Design of an antibody Fv against an anti-sigma factor antagonist

A glutamate near the end of a helix lay at the centre of the site on the target, an anti-sigma factor antagonist from Pseudomonadota. Every structure and outcome below reflects how a computational model saw the interface, and none came from an experiment.

Target: MKATVTHRKIGQVDTVAIAGRLTAAEAPAVRQEILQVLERGDARLVLDLPEMTFCDSSGLSVLISALKAARGSGGNVSLAGLTPAVRALIELTRLQQVFEIFDDAEVAAARMG

Starting Fv: VH: QVQLQESGPGLVKPSETLSLTCTVSGFSVNSYNLHWVRQAPGKGLEWLGVIGYGGSTDYNTPFTSRLTISVDTSKNQFSLKLSSVTAADTAVYYCARNSYRALLHWGQGTLVTVSS VL: EIVLTQSPDFQSVTPKEKVTITCRASQSVDKSLHWYQQKPDQSPKLLIKHVSQSVSGIPSRFSGSGSGTDFTLTINSLEAEDAATYYCQQSYNNPRTFGQGTKLEIK

Modelled complex:
Amino acid sequence: MKATVTHRKIGQVDTVAIAGRLTAAEAPAVRQEILQVLERGDARLVLDLPEMTFCDSSGLSVLISALKAARGSGGNVSLAGLTPAVRALIELTRLQQVFEIFDDAEVAAARMG
Amino acid sequence: QVQLQESGPGLVKPSETLSLTCTVSGFSVNSYNLHWVRQAPGKGLEWLGVIGYGGSTDYNTPFTSRLTISVDTSKNQFSLKLSSVTAADTAVYYCARNSYRALLHWGQGTLVTVSS
Amino acid sequence: EIVLTQSPDFQSVTPKEKVTITCRASQSVDKSLHWYQQKPDQSPKLLIKHVSQSVSGIPSRFSGSGSGTDFTLTINSLEAEDAATYYCQQSYNNPRTFGQGTKLEIK
């Protein structure tokens, strides 16, 4: 299933859910949707990922781009609900050292407010 | 072609309510954080407040009891009401749209004079 | 509330000179500091965002630097049309605040 993106707010925090497979084919469009969400508000973003079943290096680049854009704008990005496969990839690449990671989006959003 | 345009009465009597509307085009009023800023004649810029596209507001401290910012999505407008005005509220009022926490898009401003 | 203090308040300058304007914050604003230009009877115009990030349509002679509490706007080789008032503004905390402004005039 190709990646789909939904946007919602939890309190004052923007939350973007990515479902399906995040690969090179979908990465440019997903990146643009995330950058637009960051532009609109306070650049405080939770990426809610329990339905993201696969992520390759292009997908990781999207997550890193979101983090850089948010931090460059005075905000931050947190990850929530990682699947075991994506969590393993995050740990293998040591990205847990740069992202705060939570079990669910509501907890992540509360910690950002 | 993002545009914002302030409108409202140019003259308001002391103790009354100043009411302004910002009409926006090129985007939906409920898609961005939206700000009001004012500038008294010959003075600097003063941030009044913001309405988030989730509907929450935050107001500068001196205005918390007098200021209301609201949105009308059907008209693609957001508005400012400032109650109990005095001569100190005479200013050019600007609406502006958020871009990564900076203010990239501004209206042209509208002068409101508070006078008897 | 975060107070931004600009220096100088006023400067008379000659075209082609390098001009610097400083902004000091009463507490750290990290990199959440922006610069605006305002000409008479016009709306403010965003010049530089987040200390040093360029804005589309702004001449490259404008640059910014700094971090934390001390920030500088630099105009390399001033042009006559740069006569204006310049404001720094922080977006680190609400209330958002502006510096008091720096007016540049051409000699």
């Amino acid at each position: 299933m190709k990646a789909t993106v939904t946007h919602r707010k939890i309190g004052q925090v923007d939350t973007v859910a990515i479902a399906g497979r995040l690969t090179a084919a979908e990465a440019p469009a997903v990146r643009q949707e995330i950058l637009q969400v960051l532009e609109r508000g306070d650049a405080r973003l939770v990426l809610d990922l329990p339905e993201m079943t696969f992520c390759d290096s292009s997908g990781l680049s999207v997550l890193i781009s979101a983090l850089k854009a948010a931090r460059g704008s005075g905000g931050n990005v947190s990850l929530a609900g990682l699947t075991p496969a994506v969590r393993a990839l995050i740990e293998l690449t040591r990205l847990q050292q740069v992202f705060e990671i939570f079990d669910d989006a509501e907890v992540a959003a509360a910690r950002m407010g | 072609q993002v545009q914002l345009q302030e409108s409202g009465p140019g003259l308001v009597k002391p103790s009354e309510t100043l009411s302004l509307t910002c009409t926006v085009s090129g985007f939906s009023v409920n898609s961005y954080n939206l700000h009001w800023v004012r500038q008294a004649p010959g003075k600097g810029l003063e941030w009044l407040g913001v309405i988030g596209y989730g509907g929450s507001t935050d107001y500068n401290t001196p205005f918390t009891s007098r200021l209301t910012i609201s949105v009308d999505t059907s008209k693609n407008q957001f508005s400012l009401k400032l109650s109990s005005v005095t001569a100190a509220d005479t200013a050019v009022y600007y609406c502006a749209r958020n871009s990564y926490r900076a203010l990239l898009h501004w209206g042209q401003g509208t002068l409101v004079t508070v006078s008897s | 509330e975060i107070v931004l203090t600009q220096s100088p308040d006023f400067q008379s300058v000659t075209p082609k000179e390098k001009v610097t304007i400083t902004c000091r914050a009463s507490q750290s604003v990290d990199k959440s500091l922006h610069w605006y230009q305002q000409k008479p009877d016009q709306s403010p115009k965003l010049l530089i965002k987040h200390v040093s990030q360029s804005v589309s349509g702004i001449p490259s002679r404008f640059s910014g630097s700094g971090s934390g509490t001390d920030f500088t706007l630099t105009i390399n080789s001033l042009e006559a049309e740069d006569a204006a008032t310049y404001y720094c503004q922080q977006s680190y905390n609400n209330p958002r605040t502006f510096g008091q402004g720096t007016k540049l005039e051409i000699k």

Numbering is sequential along each chain. Antibody residues carry VH or VL, and unprefixed residues belong to the target. At the start, CDR-H3 and CDR-H1 surrounded that glutamate, E39, along with R40, G41 and D42. CDR-H2 met the strand residues H7, K9 and D14, and CDR-L2 reached a second helix end at G72 and S73. Each design was made from, and compared with, the best so far, called the incumbent.

(1) Changing N to G at position 98 of VH gave a much poorer predicted binder. This CDR-H3 asparagine had hydrogen-bonded to the backbone of E39, R40 and G41, and with glycine the Fv could not be placed reliably. Helix ends expose unpaired backbone groups, which the amide probably served to satisfy.

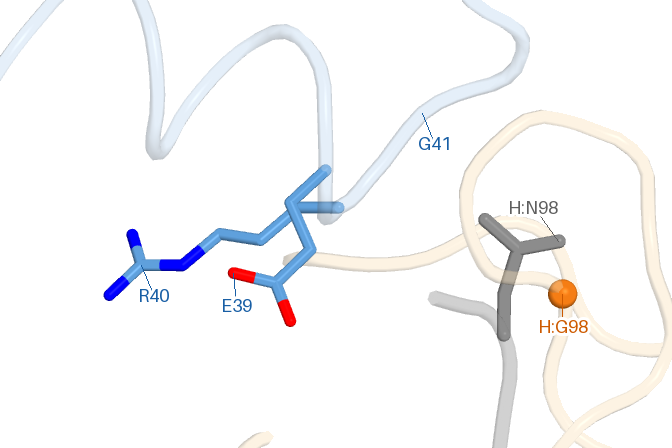
N to G at VH position 98 beside E39, R40 and G41, with the old side chain in gray, the new in orange and target residues in blue. The close-ups each come from a single predicted structure, whose polar contacts are dashed; the text counts only contacts that most of the models share.

(2) Changing N to H at position 33 of VH was predicted to impair binding. In CDR-H1, histidine kept the main-chain hydrogen bond with R40 and the contact with G41, and added packing and a hydrogen bond to D42. However, VH R97 lost its salt bridge with E39, which may have outweighed the local gain.

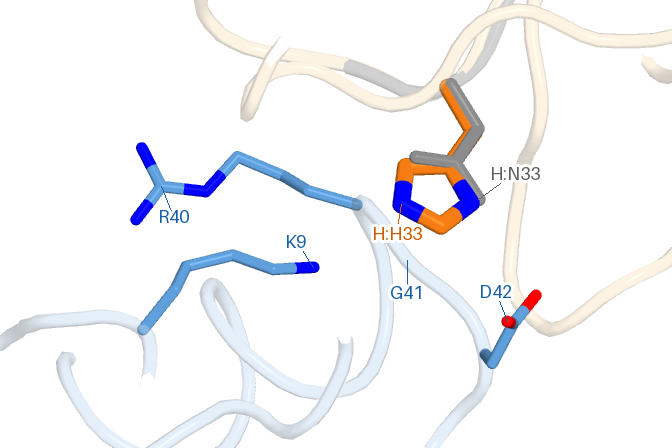
N to H at VH position 33, with target K9, R40, G41 and D42.

(3) With G to Y at position 54 of VH, predicted affinity was lower. The CDR-H2 glycine had only grazed K9, whereas tyrosine lay against it, and VH N33 gained a hydrogen bond to D42. These contacts did not explain the result; the loop may have needed the backbone freedom of glycine.

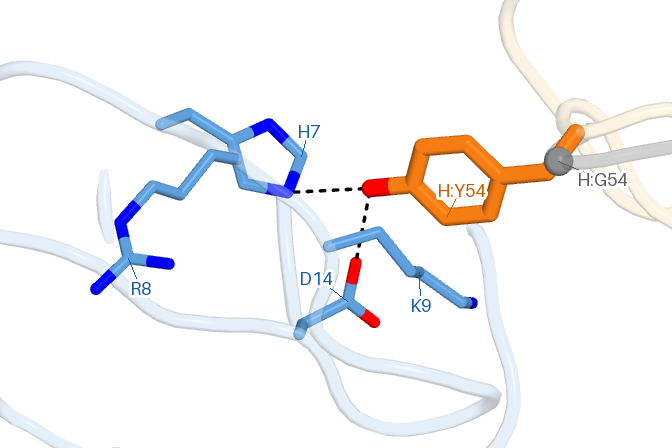
G to Y at VH position 54, with target H7, R8, K9 and D14.

(4) The change of S to R at position 32 of VL was predicted to impair binding severely. The CDR-L1 serine had made only marginal contact with G74, and the arginine design had no dependable modelled arrangement. A long, charged side chain may have been hard to accommodate there.

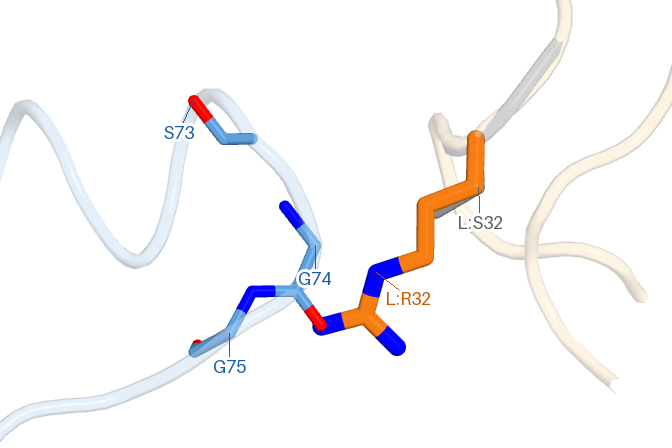
S to R at VL position 32, laid onto the incumbent's pose near target S73, G74 and G75.

(5) Changing R to W at position 96 of VL gave a better predicted binder, which became the incumbent. The CDR-L3 arginine had formed a salt bridge with D42, while tryptophan made no consistent target contact. Elsewhere, VH Y32 gained a hydrogen bond to E39, and VH N33 one to D42. VH R101 exchanged a bond to the D42 backbone for one to the S73 backbone and no longer sat near the like-charged R44, while VH Y100 lost contact with S73. The benefit therefore seemed indirect, arising as neighbouring loops resettled.

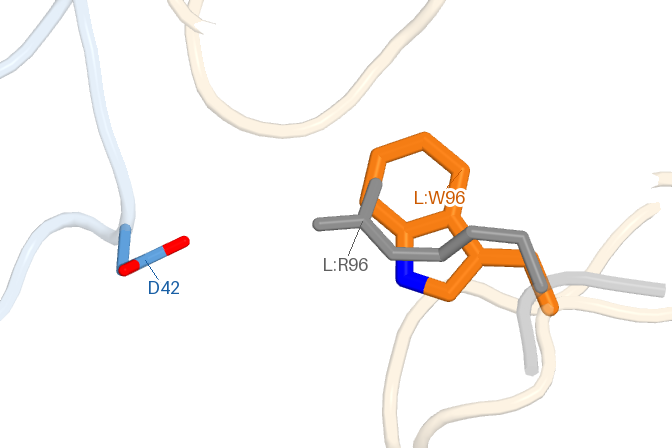
R to W at VL position 96, with target D42.

(6) On the new incumbent, S to R at position 32 of VL made predicted affinity much lower. Where serine had brushed G74, arginine rested on it and hydrogen-bonded to the backbone of D42 and S73. VH R101 gained a salt bridge with D42, but VH Y32 and VH N33 lost their new hydrogen bonds, and VH N33 left G41. Fitting the arginine in apparently disturbed the wider interface.

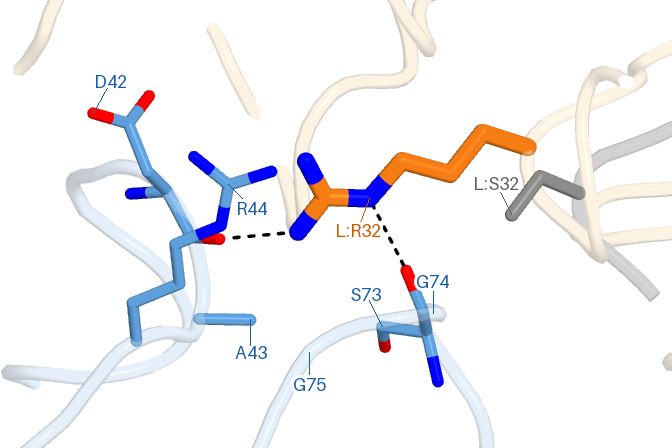
S to R at VL position 32, with target residues including D42, S73 and G74.

(7) The design with R to G at position 101 of VH was a far poorer predicted binder. This CDR-H3 arginine had lain against D42 and bonded to the S73 backbone; glycine scarcely reached G41 and D42. New hydrogen bonds formed to H7, K9 and G11 as VH Y32 lost E39, suggesting that the Fv shifted toward the strands without the arginine's support.

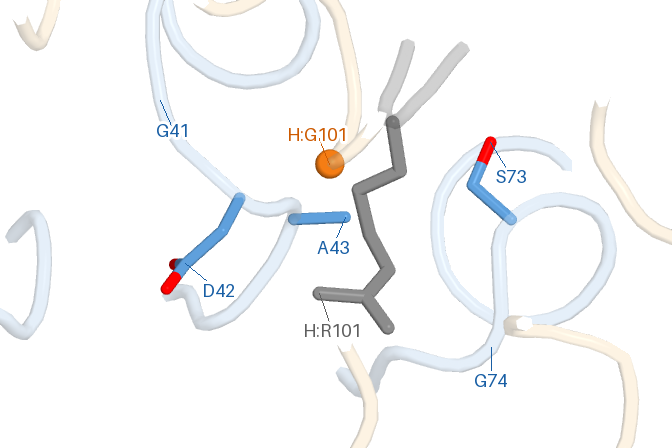
R to G at VH position 101, with target residues including G41, D42 and S73.

(8) Predicted affinity was lower after changing Y to A at position 100 of VH. Alanine preserved this CDR-H3 position's main-chain hydrogen bond and packing with E39, but gave up the contact with L38 and the bond to the L35 backbone. VH Y32 and VH R97 also lost their polar links to E39. A methyl group was probably too small to cover this helix surface.

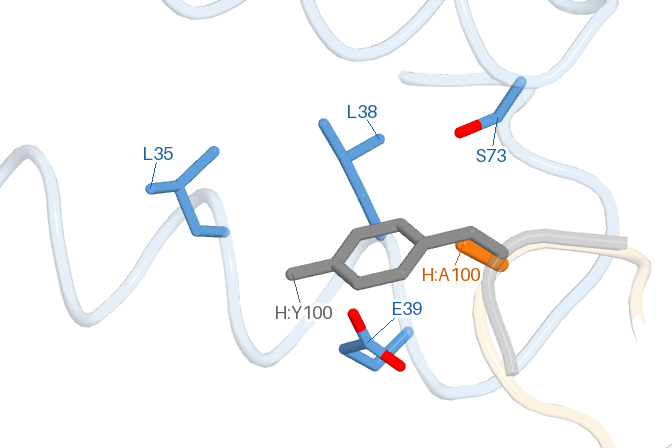
Y to A at VH position 100, with target L35, L38, E39 and S73.

(9) Changing Y to I at position 53 of VH was predicted to impair binding greatly. The CDR-H2 tyrosine had nestled against H7, K9 and R40 and hydrogen-bonded to D14. Isoleucine retained only K9 and R40, and VH Y32 came away from E39. The shorter, branched side chain offered neither a flat ring for H7 nor a hydroxyl for D14.

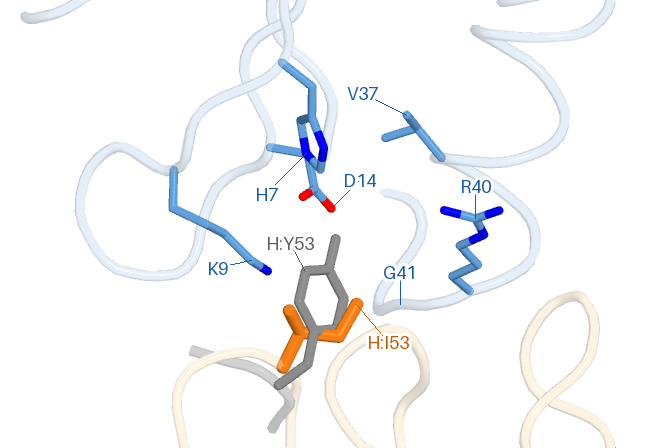
Y to I at VH position 53, with target residues including H7, K9, D14 and R40.

(10) With N to A at position 33 of VH, the Fv was a much poorer predicted binder. Asparagine had shared a main-chain hydrogen bond with R40, touched G41 and bonded to D42; with alanine, the model found no convincing placement. Together with design 2, this suggested that both the size and the polarity of the amide mattered.

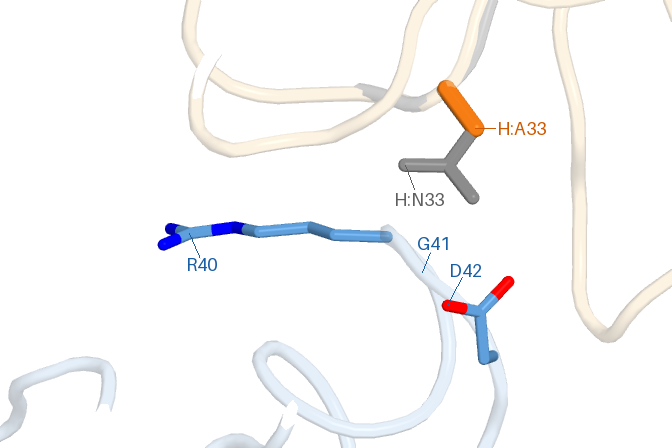
N to A at VH position 33, laid onto the incumbent's pose near target R40, G41 and D42.

(11) After Y to L at position 53 of VH, predicted affinity was far lower. Leucine kept K9 but lost H7, R40 and the bond to D14, and VH Y32 no longer bonded to E39. As with isoleucine, hydrophobic bulk alone seemed a poor match for this largely charged patch.

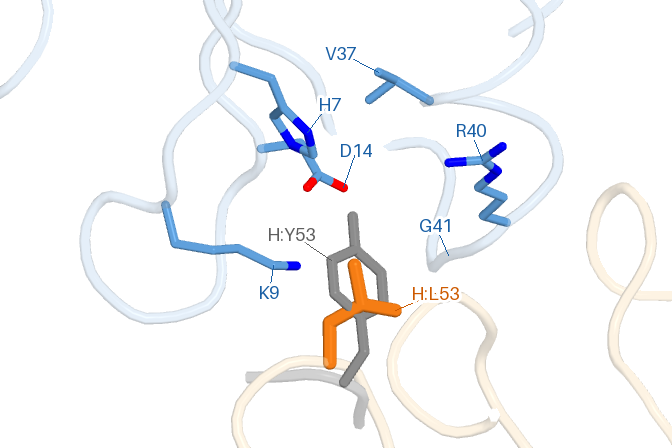
Y to L at VH position 53, with target residues including H7, K9, D14 and R40.

(12) The change of Q to H at position 53 of VL yielded a poorer predicted binder. The CDR-L2 glutamine had hydrogen-bonded to the G72 backbone, whereas histidine found no lasting contact. VH R101 gained a salt bridge with D42, and VH Y32 lost its bond to E39. The flexible amide probably reached the second helix end more easily than the ring.

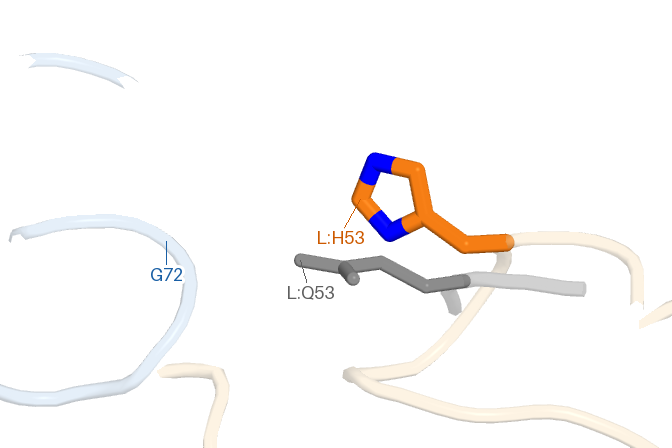
Q to H at VL position 53, with target G72.

(13) Changing N to S at position 98 of VH was predicted to impair binding. The hydrogen bonds to the backbone of E39, R40 and G41 gave way to a faint contact with E39. Gains elsewhere at H7, S73 and D42 did not compensate. Serine was less damaging than glycine had been, but was presumably too short to stand in for the amide.

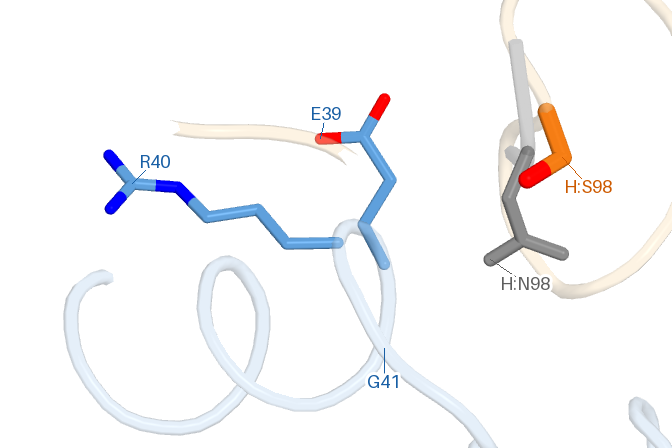
N to S at VH position 98, with target E39, R40 and G41.

(14) With Y to F at position 100 of VH, predicted affinity was higher, and this design became the incumbent. Phenylalanine lost the hydrogen bond to the L35 backbone, kept the packing on L38 and E39 and the main-chain bond with E39, and added contact with S73. Read alongside design 8, this pointed to the ring as the useful part. The hydroxyl may have constrained the ring's position, or cost more to desolvate than its bond returned.

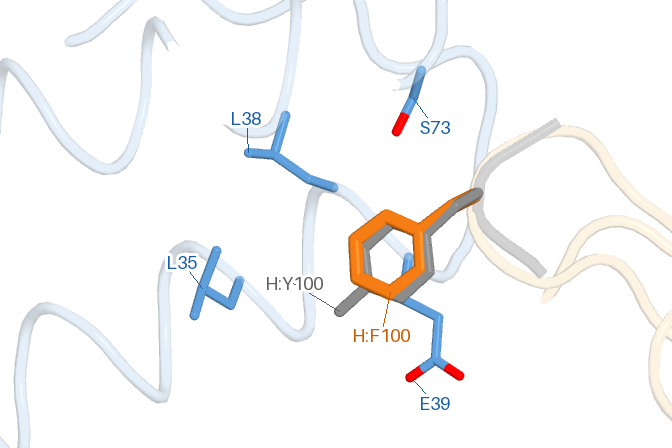
Y to F at VH position 100, with target L35, L38, E39 and S73.

(15) The design with S to E at position 99 of VH was a poorer predicted binder. The CDR-H3 serine had both touched E39 and hydrogen-bonded to it. Glutamate stayed in contact but replaced that bond with a close pairing of negative charges, which probably repelled each other.

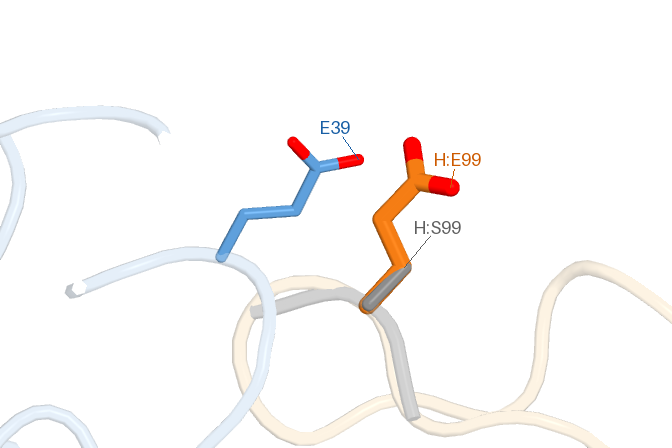
S to E at VH position 99, with target E39.

(16) Changing S to D at position 99 of VH was predicted to impair binding strongly. Aspartate likewise sat against E39, with a like charge in place of the serine's hydrogen bond. Being shorter than glutamate, it may have had less freedom to turn its carboxylate away.

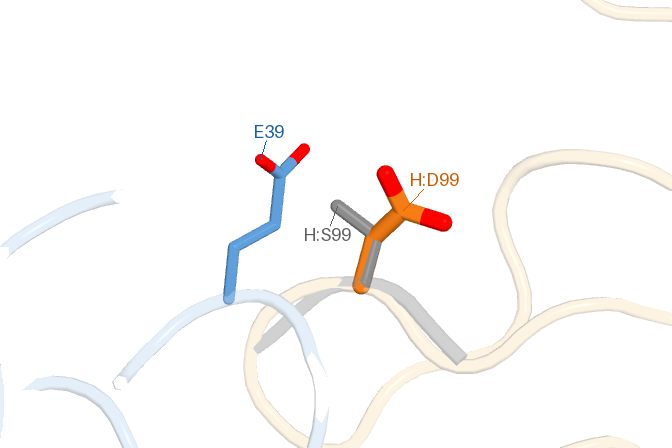
S to D at VH position 99, with target E39.

(17) When Y to I at position 53 of VH was repeated on the incumbent carrying VH F100, predicted affinity was lower. Isoleucine again kept K9 and R40 while losing H7 and D14. At E39, the hydrogen bond from VH Y32 and the packing of VH S99 disappeared. The penalty was milder than in design 9, for reasons the contacts did not reveal.

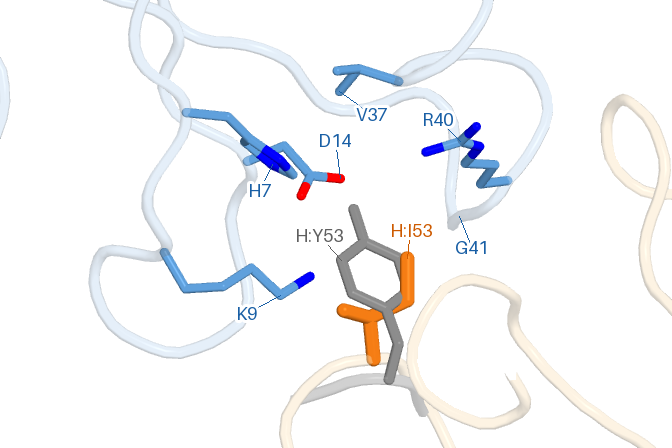
Y to I at VH position 53, with target residues including H7, K9, D14 and R40.

The best overall was design 14, which combined R to W at position 96 of VL with Y to F at position 100 of VH. It was a far better predicted binder than the starting Fv, and its interface was modelled with confidence.

Final Fv: VH: QVQLQESGPGLVKPSETLSLTCTVSGFSVNSYNLHWVRQAPGKGLEWLGVIGYGGSTDYNTPFTSRLTISVDTSKNQFSLKLSSVTAADTAVYYCARNSFRALLHWGQGTLVTVSS VL: EIVLTQSPDFQSVTPKEKVTITCRASQSVDKSLHWYQQKPDQSPKLLIKHVSQSVSGIPSRFSGSGSGTDFTLTINSLEAEDAATYYCQQSYNNPWTFGQGTKLEIK

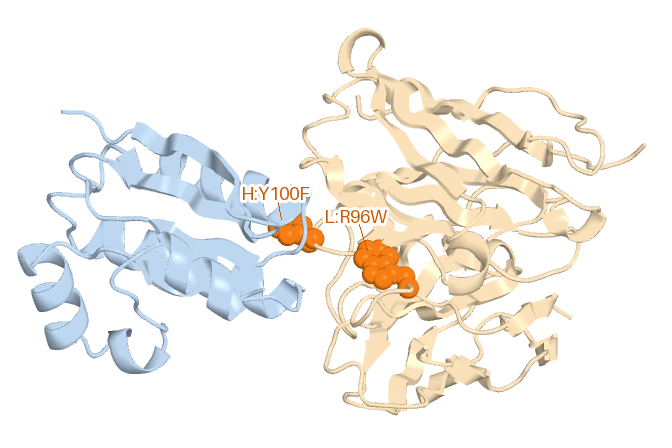
The whole final complex, with the target in pale blue, the Fv in pale orange and side chains that differ from the start as orange spheres.

The predictions favored a binder that enclosed the helix end around E39. This called for asparagine at VH 98 to bond to the exposed backbone, asparagine at VH 33 beside G41 and D42, and an aromatic ring, preferably phenylalanine, at VH 100 against L38, E39 and S73. E39 itself was met by hydroxyls from VH Y32 and VH S99 and the positive charge of VH R97. On the flanks, the predictions favored tyrosine at VH 53 for H7, K9, D14 and R40, arginine at VH 101 between D42 and S73, and glutamine at VL 53 for the G72 backbone. Tryptophan was preferred to arginine at VL 96, apparently for its effect on neighbouring residues.

The predictions disfavored an acidic residue at VH 99, arginine at VL 32, tyrosine at VH 54, histidine at VH 33 or VL 53, aliphatic residues at VH 53, and truncation at VH 33, 98, 100 or 101. Added contacts alone were a poor guide: several poorer predicted binders gained them, while both retained changes gave up a direct polar interaction.